The target is a Gnk2-homologous domain-containing protein from Arabis nemorensis: MIDYENTFSMQNPNNVSEDTKSFNKKAMDFLHKLVLKALIPDGIYVVDYAAGEERLGENKLYAMVQCAKITGKCKACLESAIKELSKCCGGKQGARVVLGISCNLRYELYPFLSK

The starting binder is a nanobody, numbered sequentially along its chain: EVQLQASGGGLVQAGGSLRLSCAASGSTSRYNVRAWYRQSPGKERELVAKSEGGLTAYADSVKGRFTISNDAAKNTVDLQMNSLKPEDTAVYYCNAQALIGPFGFGIGESVWGQGTQVTVSS

The predicted pose of the binder on its target:
């Protein structure tokens, strides 16, 4: 079950300095890779989660995806979040897409995970 | 426990400005998303703005006029309201929300502050 009723997105108001088409493609490709990584069984049964970084020119893209396993359709949820990201937040230096308590994703051009 | 204290409401003429402030206290570390909502009489509560770090979202009706800002050091979230219209008259509520975390869940839990009245006269 996917919780679309509490869906929102947020964005960094600043645009990336590189070509937005190229940036968006690289970011979307990386997020799709993280979705696949998050679905690999790892013994953690409450959340599907992946995070990583990828160099984009002079900057690094830092990203995470996560989904409550109780959602039951985490690949579909995270793919929907990526689709919403392309509508709301293309070319921005950072964004968060939240689909209720089911799944969310975030990217930034700086490390934002405090661990 | 988490507590939110909203302040800064009042009466202002159309075209004027107000700044609302929301101070958070207690165990706030997993409440990463801060927001302002508003409610006019007879209407449902509606989102005005959300913030997480430097990420923001705004209702269409306030874009370009309102600015949400987050101060992690003071644990406050402010709403700068410019070019106010009578339609902005409402009780404004601040909100903090926990999200799913990388090592467990925030369960979508929300905390609400007490409202602060904003009245915009023509």
């Amino acid at each position: 079950m996917i919780d679309y009723e509490n869906t929102f997105s947020m964005q960094n108001p600043n645009n990336v300095s590189e070509d937005t088409k190229s940036f968006n493609k690289k970011a979307m490709d990386f997020l799709h890779k993280l979705v696949l990584k998050a679905l690999i069984p790892d013994g953690i049964y409450v959340v599907d989660y992946a995070a990583g970084e990828e160099r984009l020119g002079e900057n690094k893209l830092y990203a995470m995806v996560q989904c409550a396993k109780i959602t039951g359709k985490c690949k579909a949820c995270l793919e929907s979040a990526i689709k919403e990201l392309s509508k709301c937040c293309g070319g921005k230096q950072g964004a968060r897409v939240v689909l209720g308590i089911s799944c969310n994703l975030r990217y930034e051009l700086y490390p934002f995970l405090s661990k | 426990e988490v507590q939110l204290q909203a302040s800064g409401g009042g009466l202002v003429q159309a075209g004027g400005s107000l700044r609302l402030s929301c101070a958070a206290s207690g165990s706030t570390s997993r409440y990463n998303v801060r927001a302002w909502y508003r409610q006019s009489p007879g209407k449902e509560r509606e989102l005005v703005a959300k913030s997480e770090g430097g990420l923001t979202a705004y209702a269409d009706s306030v874009k370009g006029r309102f600015t949400i800002s987050n101060d992690a050091a003071k644990n406050t979230v402010d709403l700068q309201m410019n070019s106010l219209k009578p339609e902005d008259t409402a009780v404004y509520y601040c909100n903090a929300q926990a999200l799913i975390g990388p090592f467990g869940f925030g369960i979508g839990e929300s905390v609400w502050g007490q409202g602060t009245q904003v009245t915009v006269s023509s």

All structures and binding effects here come from computed models of the complex, not from measurements.

## Mutant 1: positions 55 and 56

In the binder's CDR2, isoleucine goes in place of both Leu55 and Thr56. Leu55 nestles among target Met10, Gln11, Asn12, Gly94, Ala95, Arg96, Arg106 and Glu108, while Thr56 hydrogen-bonds to target Gln11, backbone to backbone. The modelled interface deteriorates sharply, and no reliable pose emerges. Branching near the backbone may suit the leucine's pocket poorly, but the two mutations cannot be separated.

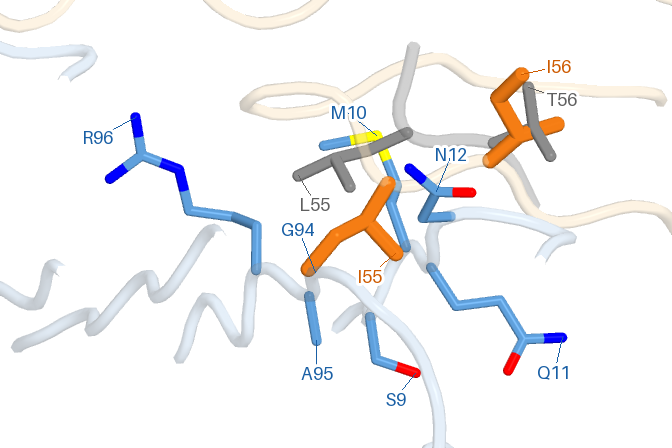
Isoleucines (orange) in place of Leu55 and Thr56 (gray), overlaid on the earlier pose by target Met10, Gln11 and Arg96 (blue). Throughout, dashed lines are the polar contacts of just the one model drawn; only those that persist from model to model count as bonds in the text.

## Mutant 2: position 108

Threonine goes in place of Gly108, a CDR3 residue that grazes target Ile101. This is a much poorer predicted binder. The threonine finds no lasting partner. Despite some new packing elsewhere, binder Leu99 leaves target Val98 and binder Ile100 loses its backbone hydrogen bond to target Gln66. The loop may need glycine's flexibility.

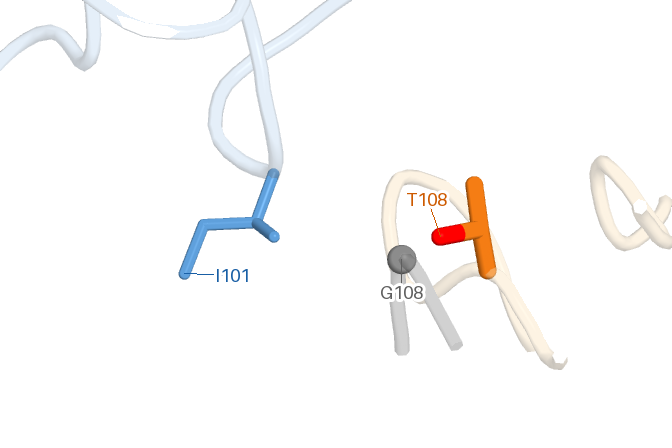
Threonine in place of Gly108, with target Ile101.

## Mutant 3: position 55

Valine goes in place of Leu55, in the pocket around target Met10 and Arg96. This mutation alone is predicted to impair binding severely. The binder cannot be placed with confidence, perhaps because valine is too short to fill the pocket.

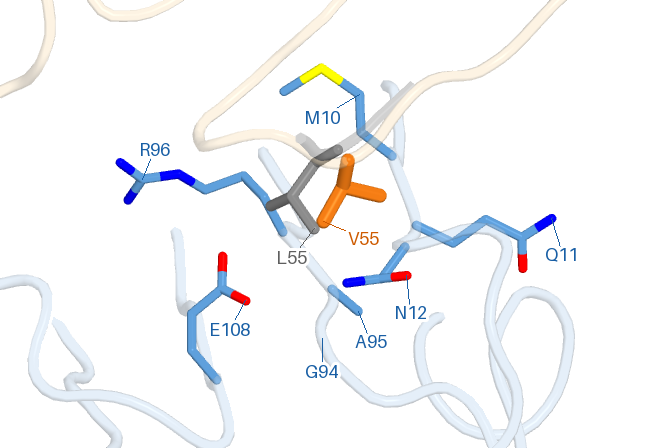
Valine in place of Leu55, overlaid on the earlier pose by target Met10 and Arg96.

## Mutant 4: positions 55 and 107

This mutant has proline in place of the pocket residue Leu55, and leucine in place of CDR3's Ile107, which brushes target Ile101. It is a far poorer predicted binder. Its pose is uncertain, so contacts offer no explanation, though proline's compact ring is unlikely to mimic leucine.

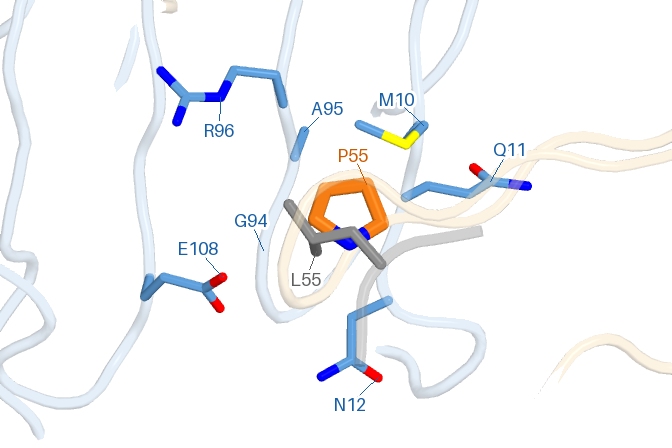
Proline in place of Leu55, overlaid on the earlier pose by target Gln11 and Ala95.

## Mutant 5: position 102

Arginine goes in place of Pro102, which rests against target Tyr49 from CDR3. The modelled interface improves, and this becomes the working design. Arg102 keeps the tyrosine contact, so the gain has no obvious new partner behind it. A long, positive side chain may suit an aromatic surface with target Asp42 nearby.

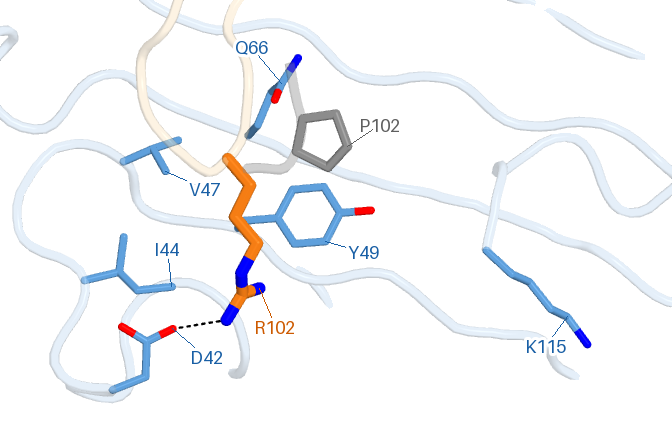
Arginine in place of Pro102, with target Asp42, Val47 and Tyr49.

## Mutant 6: positions 54 and 56

Proline goes in place of Gly54, which skims target Gln11, Asn12 and Pro13, and phenylalanine in place of Thr56, the backbone partner of Gln11. The pair is predicted to improve binding, and both are kept.

Pro54 meets target Tyr110, while Phe56 preserves the hydrogen bond and lies against target Pro13. Binder Ile107 also takes over from Ile100 against target Ile101. Prolines pack well with aromatic rings, so either new pairing could contribute.

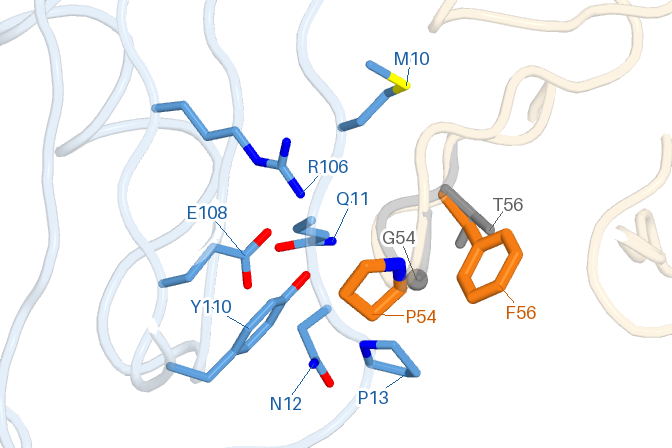
Proline and phenylalanine in place of Gly54 and Thr56, with target Pro13 and Tyr110.

## Mutant 7: positions 54 and 55

Threonine goes in place of Pro54, which touches target Tyr110, and methionine in place of Leu55 in the pocket. The modelled interface deteriorates greatly. Yet Thr54 hydrogen-bonds to target Asn12 and Glu108, Met55 keeps leucine's neighbours, and binder Arg45 gains a salt bridge to target Glu5. New polar bonds must repay the cost of displacing water, and may not offset poorer packing.

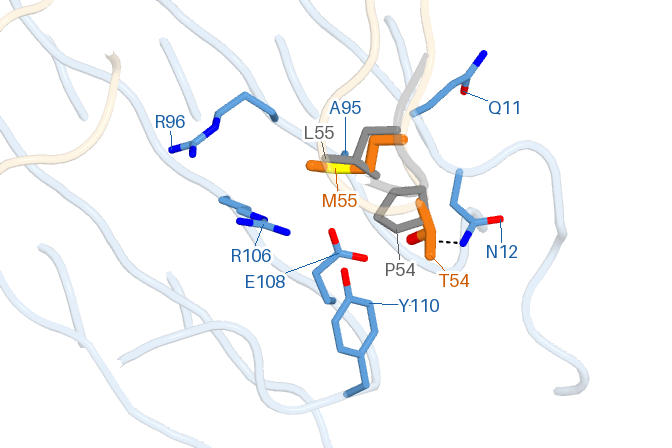
Threonine and methionine in place of Pro54 and Leu55, with target Asn12, Glu108 and Tyr110.

## Mutant 8: position 106

Isoleucine goes in place of Gly106, a CDR3 residue with no stable target contact. Predicted binding is essentially unchanged, and the glycine stays. Ile106 also finds no partner, which probably explains why the added bulk achieves nothing.

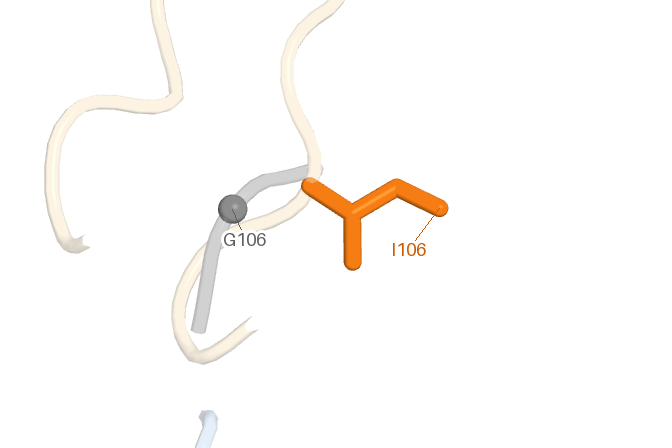
Isoleucine in place of Gly106, with no target residue near enough to draw.

## Mutant 9: position 55

Valine goes in place of the pocket's Leu55, now flanked by binder Pro54 and Phe56. The result is a much poorer predicted binder without a dependable pose. The new flanking contacts apparently cannot compensate for the shorter side chain.

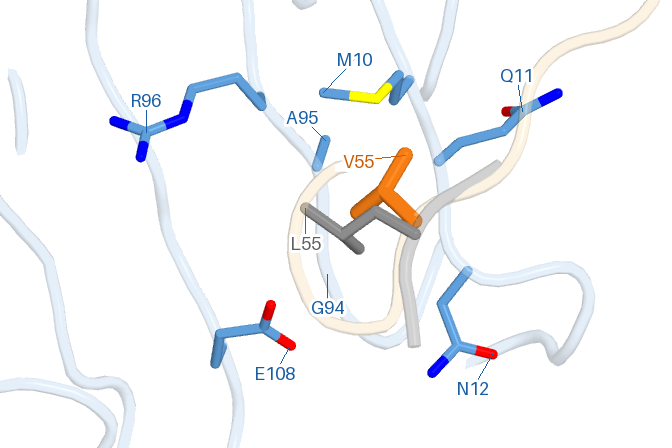
Valine in place of Leu55, overlaid on the earlier pose by target Asn12 and Gly94.

## Mutant 10: positions 55 and 101

Isoleucine goes in place of Leu55 in the pocket, and lysine in place of CDR3's Gly101, which lightly contacts target Val47 and Gln66. Together they are predicted to impair binding heavily. No convincing pose forms; a pocket mismatch, crowding by lysine or both could be responsible.

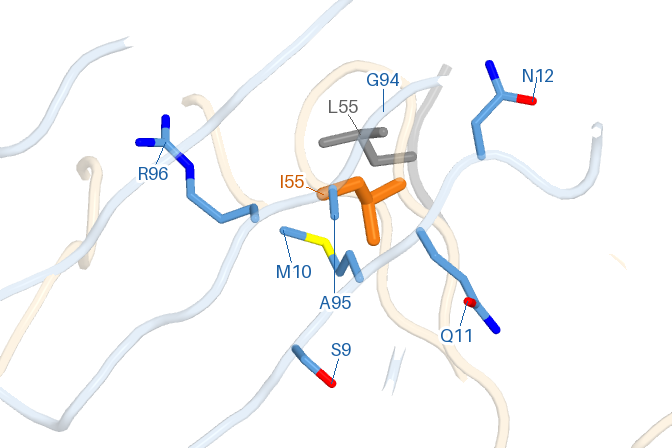
Isoleucine in place of Leu55, overlaid on the earlier pose by target Met10 and Ala95.

## Mutant 11: positions 97 and 107

CDR3 receives tyrosine in place of Gln97, which just reaches target Phe8, and leucine in place of Ile107, which presses on target Ile101. The modelled interface improves, and both mutations join the working design.

Tyr97 packs against Phe8, Leu107 only grazes Ile101, and binder Ile100 gains contact with target Ala68. The aromatic pairing is a plausible source of the gain, although this mutant does not isolate it.

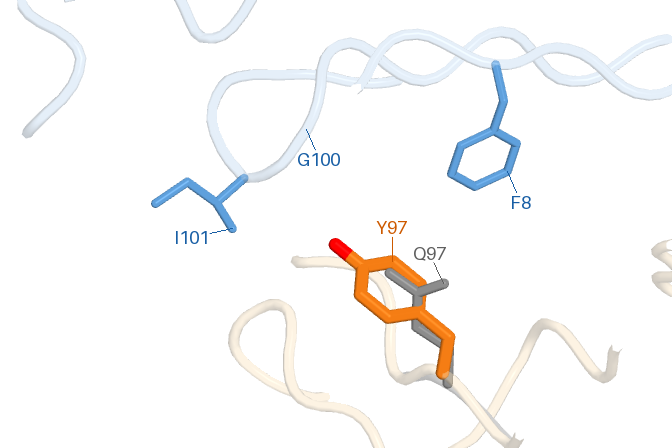
Tyrosine in place of Gln97, with target Phe8 and Ile101.

## Mutant 12: positions 52 and 55

Tyrosine goes in place of Glu52, and phenylalanine in place of the pocket's Leu55. From CDR2, Glu52 touches target Met10 and forms salt bridges with target Arg96 and Arg106. This is a far poorer predicted binder, with no trustworthy pose. Losing the negative charge or overfilling the pocket could each explain it.

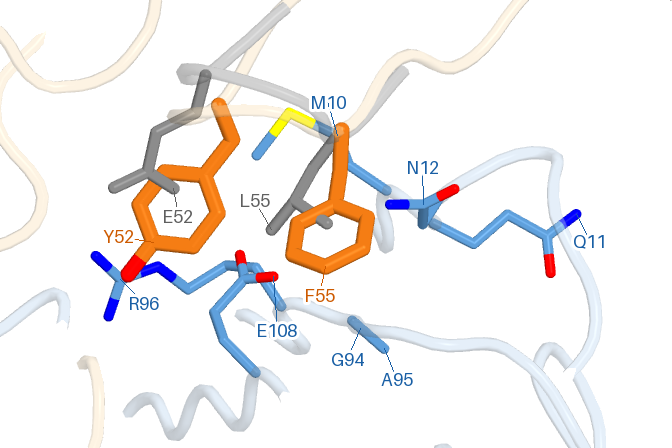
Tyrosine and phenylalanine in place of Glu52 and Leu55, overlaid on the earlier pose by target Met10 and Arg96.

## Mutant 13: positions 33 and 99

Leucine goes in place of CDR1's Val33, which contacts target Met10, and arginine in place of CDR3's Leu99, which lies on target Arg96 and Val98. The modelled interface deteriorates badly.

Leu33 still meets Met10, but Arg99 sits near the positive Arg96, suggesting repulsion. The binder shifts: its Phe103 and Phe105 reach target Val47, while its Lys50, Tyr97 and Ile100 lose interactions with target Met10, Phe8 and Gln66, respectively.

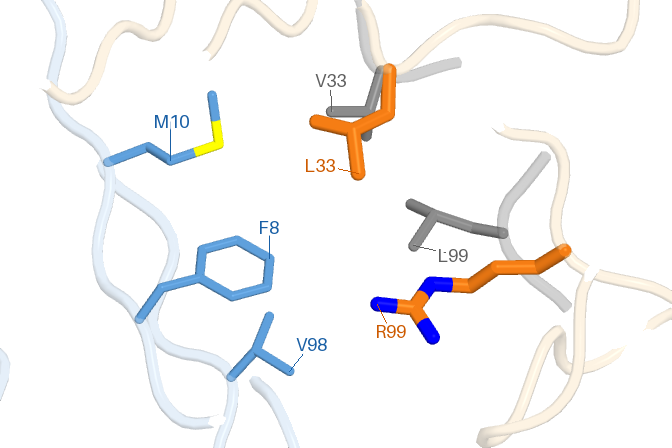
Leucine and arginine in place of Val33 and Leu99, with the earlier binder overlaid on the new pose by target Phe8, Met10 and Val98.

## Mutant 14: position 55

With Tyr97 and Leu107 now in the binder, valine goes in place of Leu55 in the pocket. It is predicted to impair binding drastically. The pose moves, Val55 holds no consistent contact, and binder Tyr97 and Arg102 part from target Phe8 and Tyr45, respectively. Leucine thus seems to anchor the whole binder.

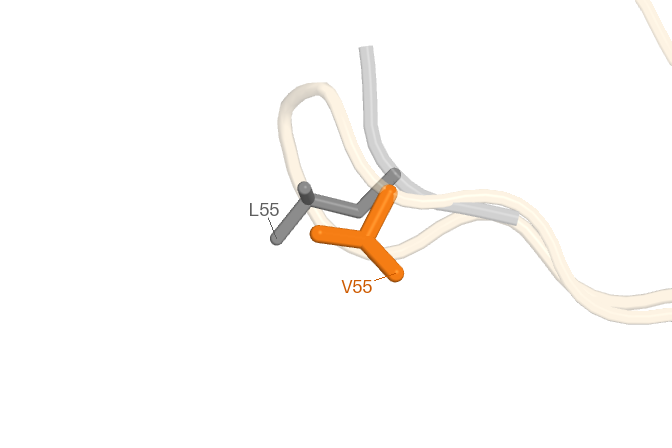
Valine in place of Leu55, with the earlier binder overlaid on the new pose and no target residue near enough to draw.

## Mutant 15: position 55

Methionine alone goes in place of Leu55, between target Met10 and Arg96. The mutant is a much poorer predicted binder. Methionine touches all the same residues, so the contacts do not explain the loss. Its flexible, unbranched chain may fit less snugly than leucine's forked tip.

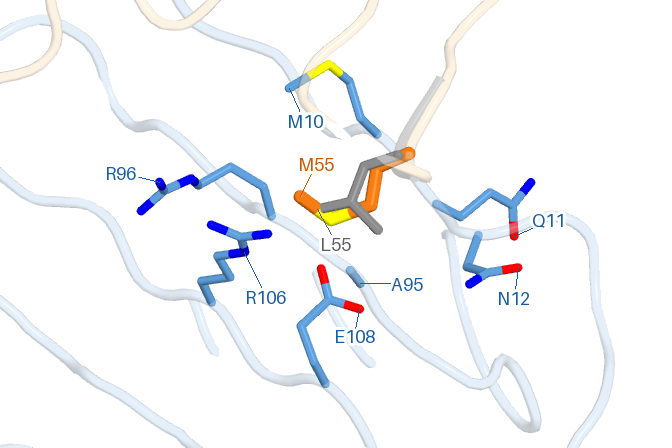
Methionine in place of Leu55, with target Met10, Arg96 and Arg106.

## Mutant 16: positions 56 and 99

Tryptophan goes in place of Phe56, the partner of target Gln11 and Pro13, and valine in place of Leu99, which covers target Arg96 and Val98. The modelled interface deteriorates. Trp56 retains both interactions, whereas Val99 keeps Val98 but trades Arg96 for target Asn104. Either valine's shorter reach or tryptophan's bulk may be the cost.

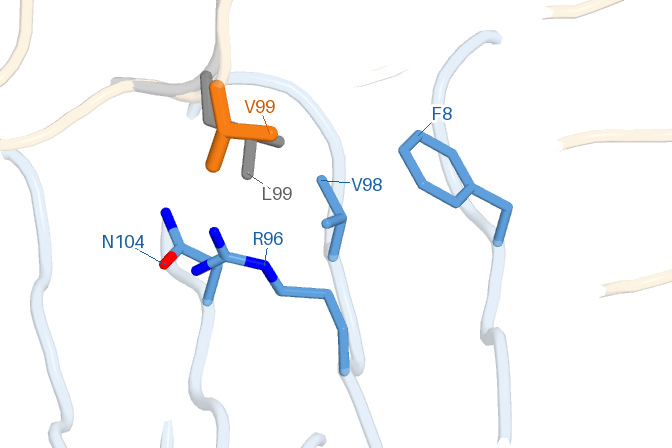
Valine in place of Leu99, with target Arg96, Val98 and Asn104.

## Mutant 17: positions 57 and 97

Tyrosine goes in place of CDR2's Ala57, which touches target Met10, and isoleucine in place of Tyr97, the partner of target Phe8. The pair is predicted to impair binding. Tyr57 still meets Met10, but Ile97 makes no lasting contact. Lost aromatic packing is a likely cause, though bulk at position 57 may contribute.

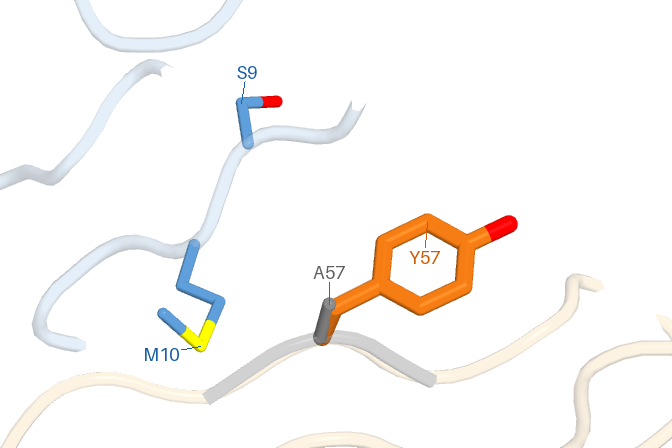
Tyrosine in place of Ala57, with target Ser9 and Met10.

## What the target wants

The best design is mutant 11, a far better predicted binder than the start, carrying Pro54, Phe56, Tyr97, Arg102 and Leu107: EVQLQASGGGLVQAGGSLRLSCAASGSTSRYNVRAWYRQSPGKERELVAKSEGPLFAYADSVKGRFTISNDAAKNTVDLQMNSLKPEDTAVYYCNAYALIGRFGFGLGESVWGQGTQVTVSS

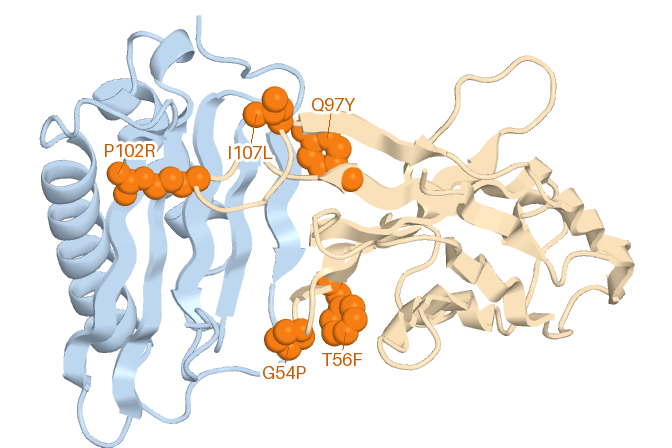
The final complex, with the target pale blue, the binder pale orange and the mutated side chains as orange spheres.

In CDR2, the predictions favor leucine at position 55 above all, in the pocket around target Met10 and Arg96. Beside it, the best design keeps acidic Glu52 against target Arg96 and Arg106, and a backbone hydrogen bond from position 56 to target Gln11. Pro54 and Phe56, favored as a pair, add ring packing with target Tyr110 and Pro13. Binder Val33, Lys50 and Ala57 surround target Met10.

In CDR3, the predictions favor arginine at 102, which in the final model forms a salt bridge with target Asp42 and lies along target Tyr45, Val47 and Tyr49. Binder Ile100 hydrogen-bonds through its backbone to target Gln66 and Asn104. Paired mutations suggest an aromatic ring at 97 for target Phe8, and leucine at 99 for target Arg96 and Val98.

The models argue against even conservative replacements for Leu55, and against threonine at binder position 108. More tentatively, they disfavor removing the charge at 52 or adding a positive one at 99.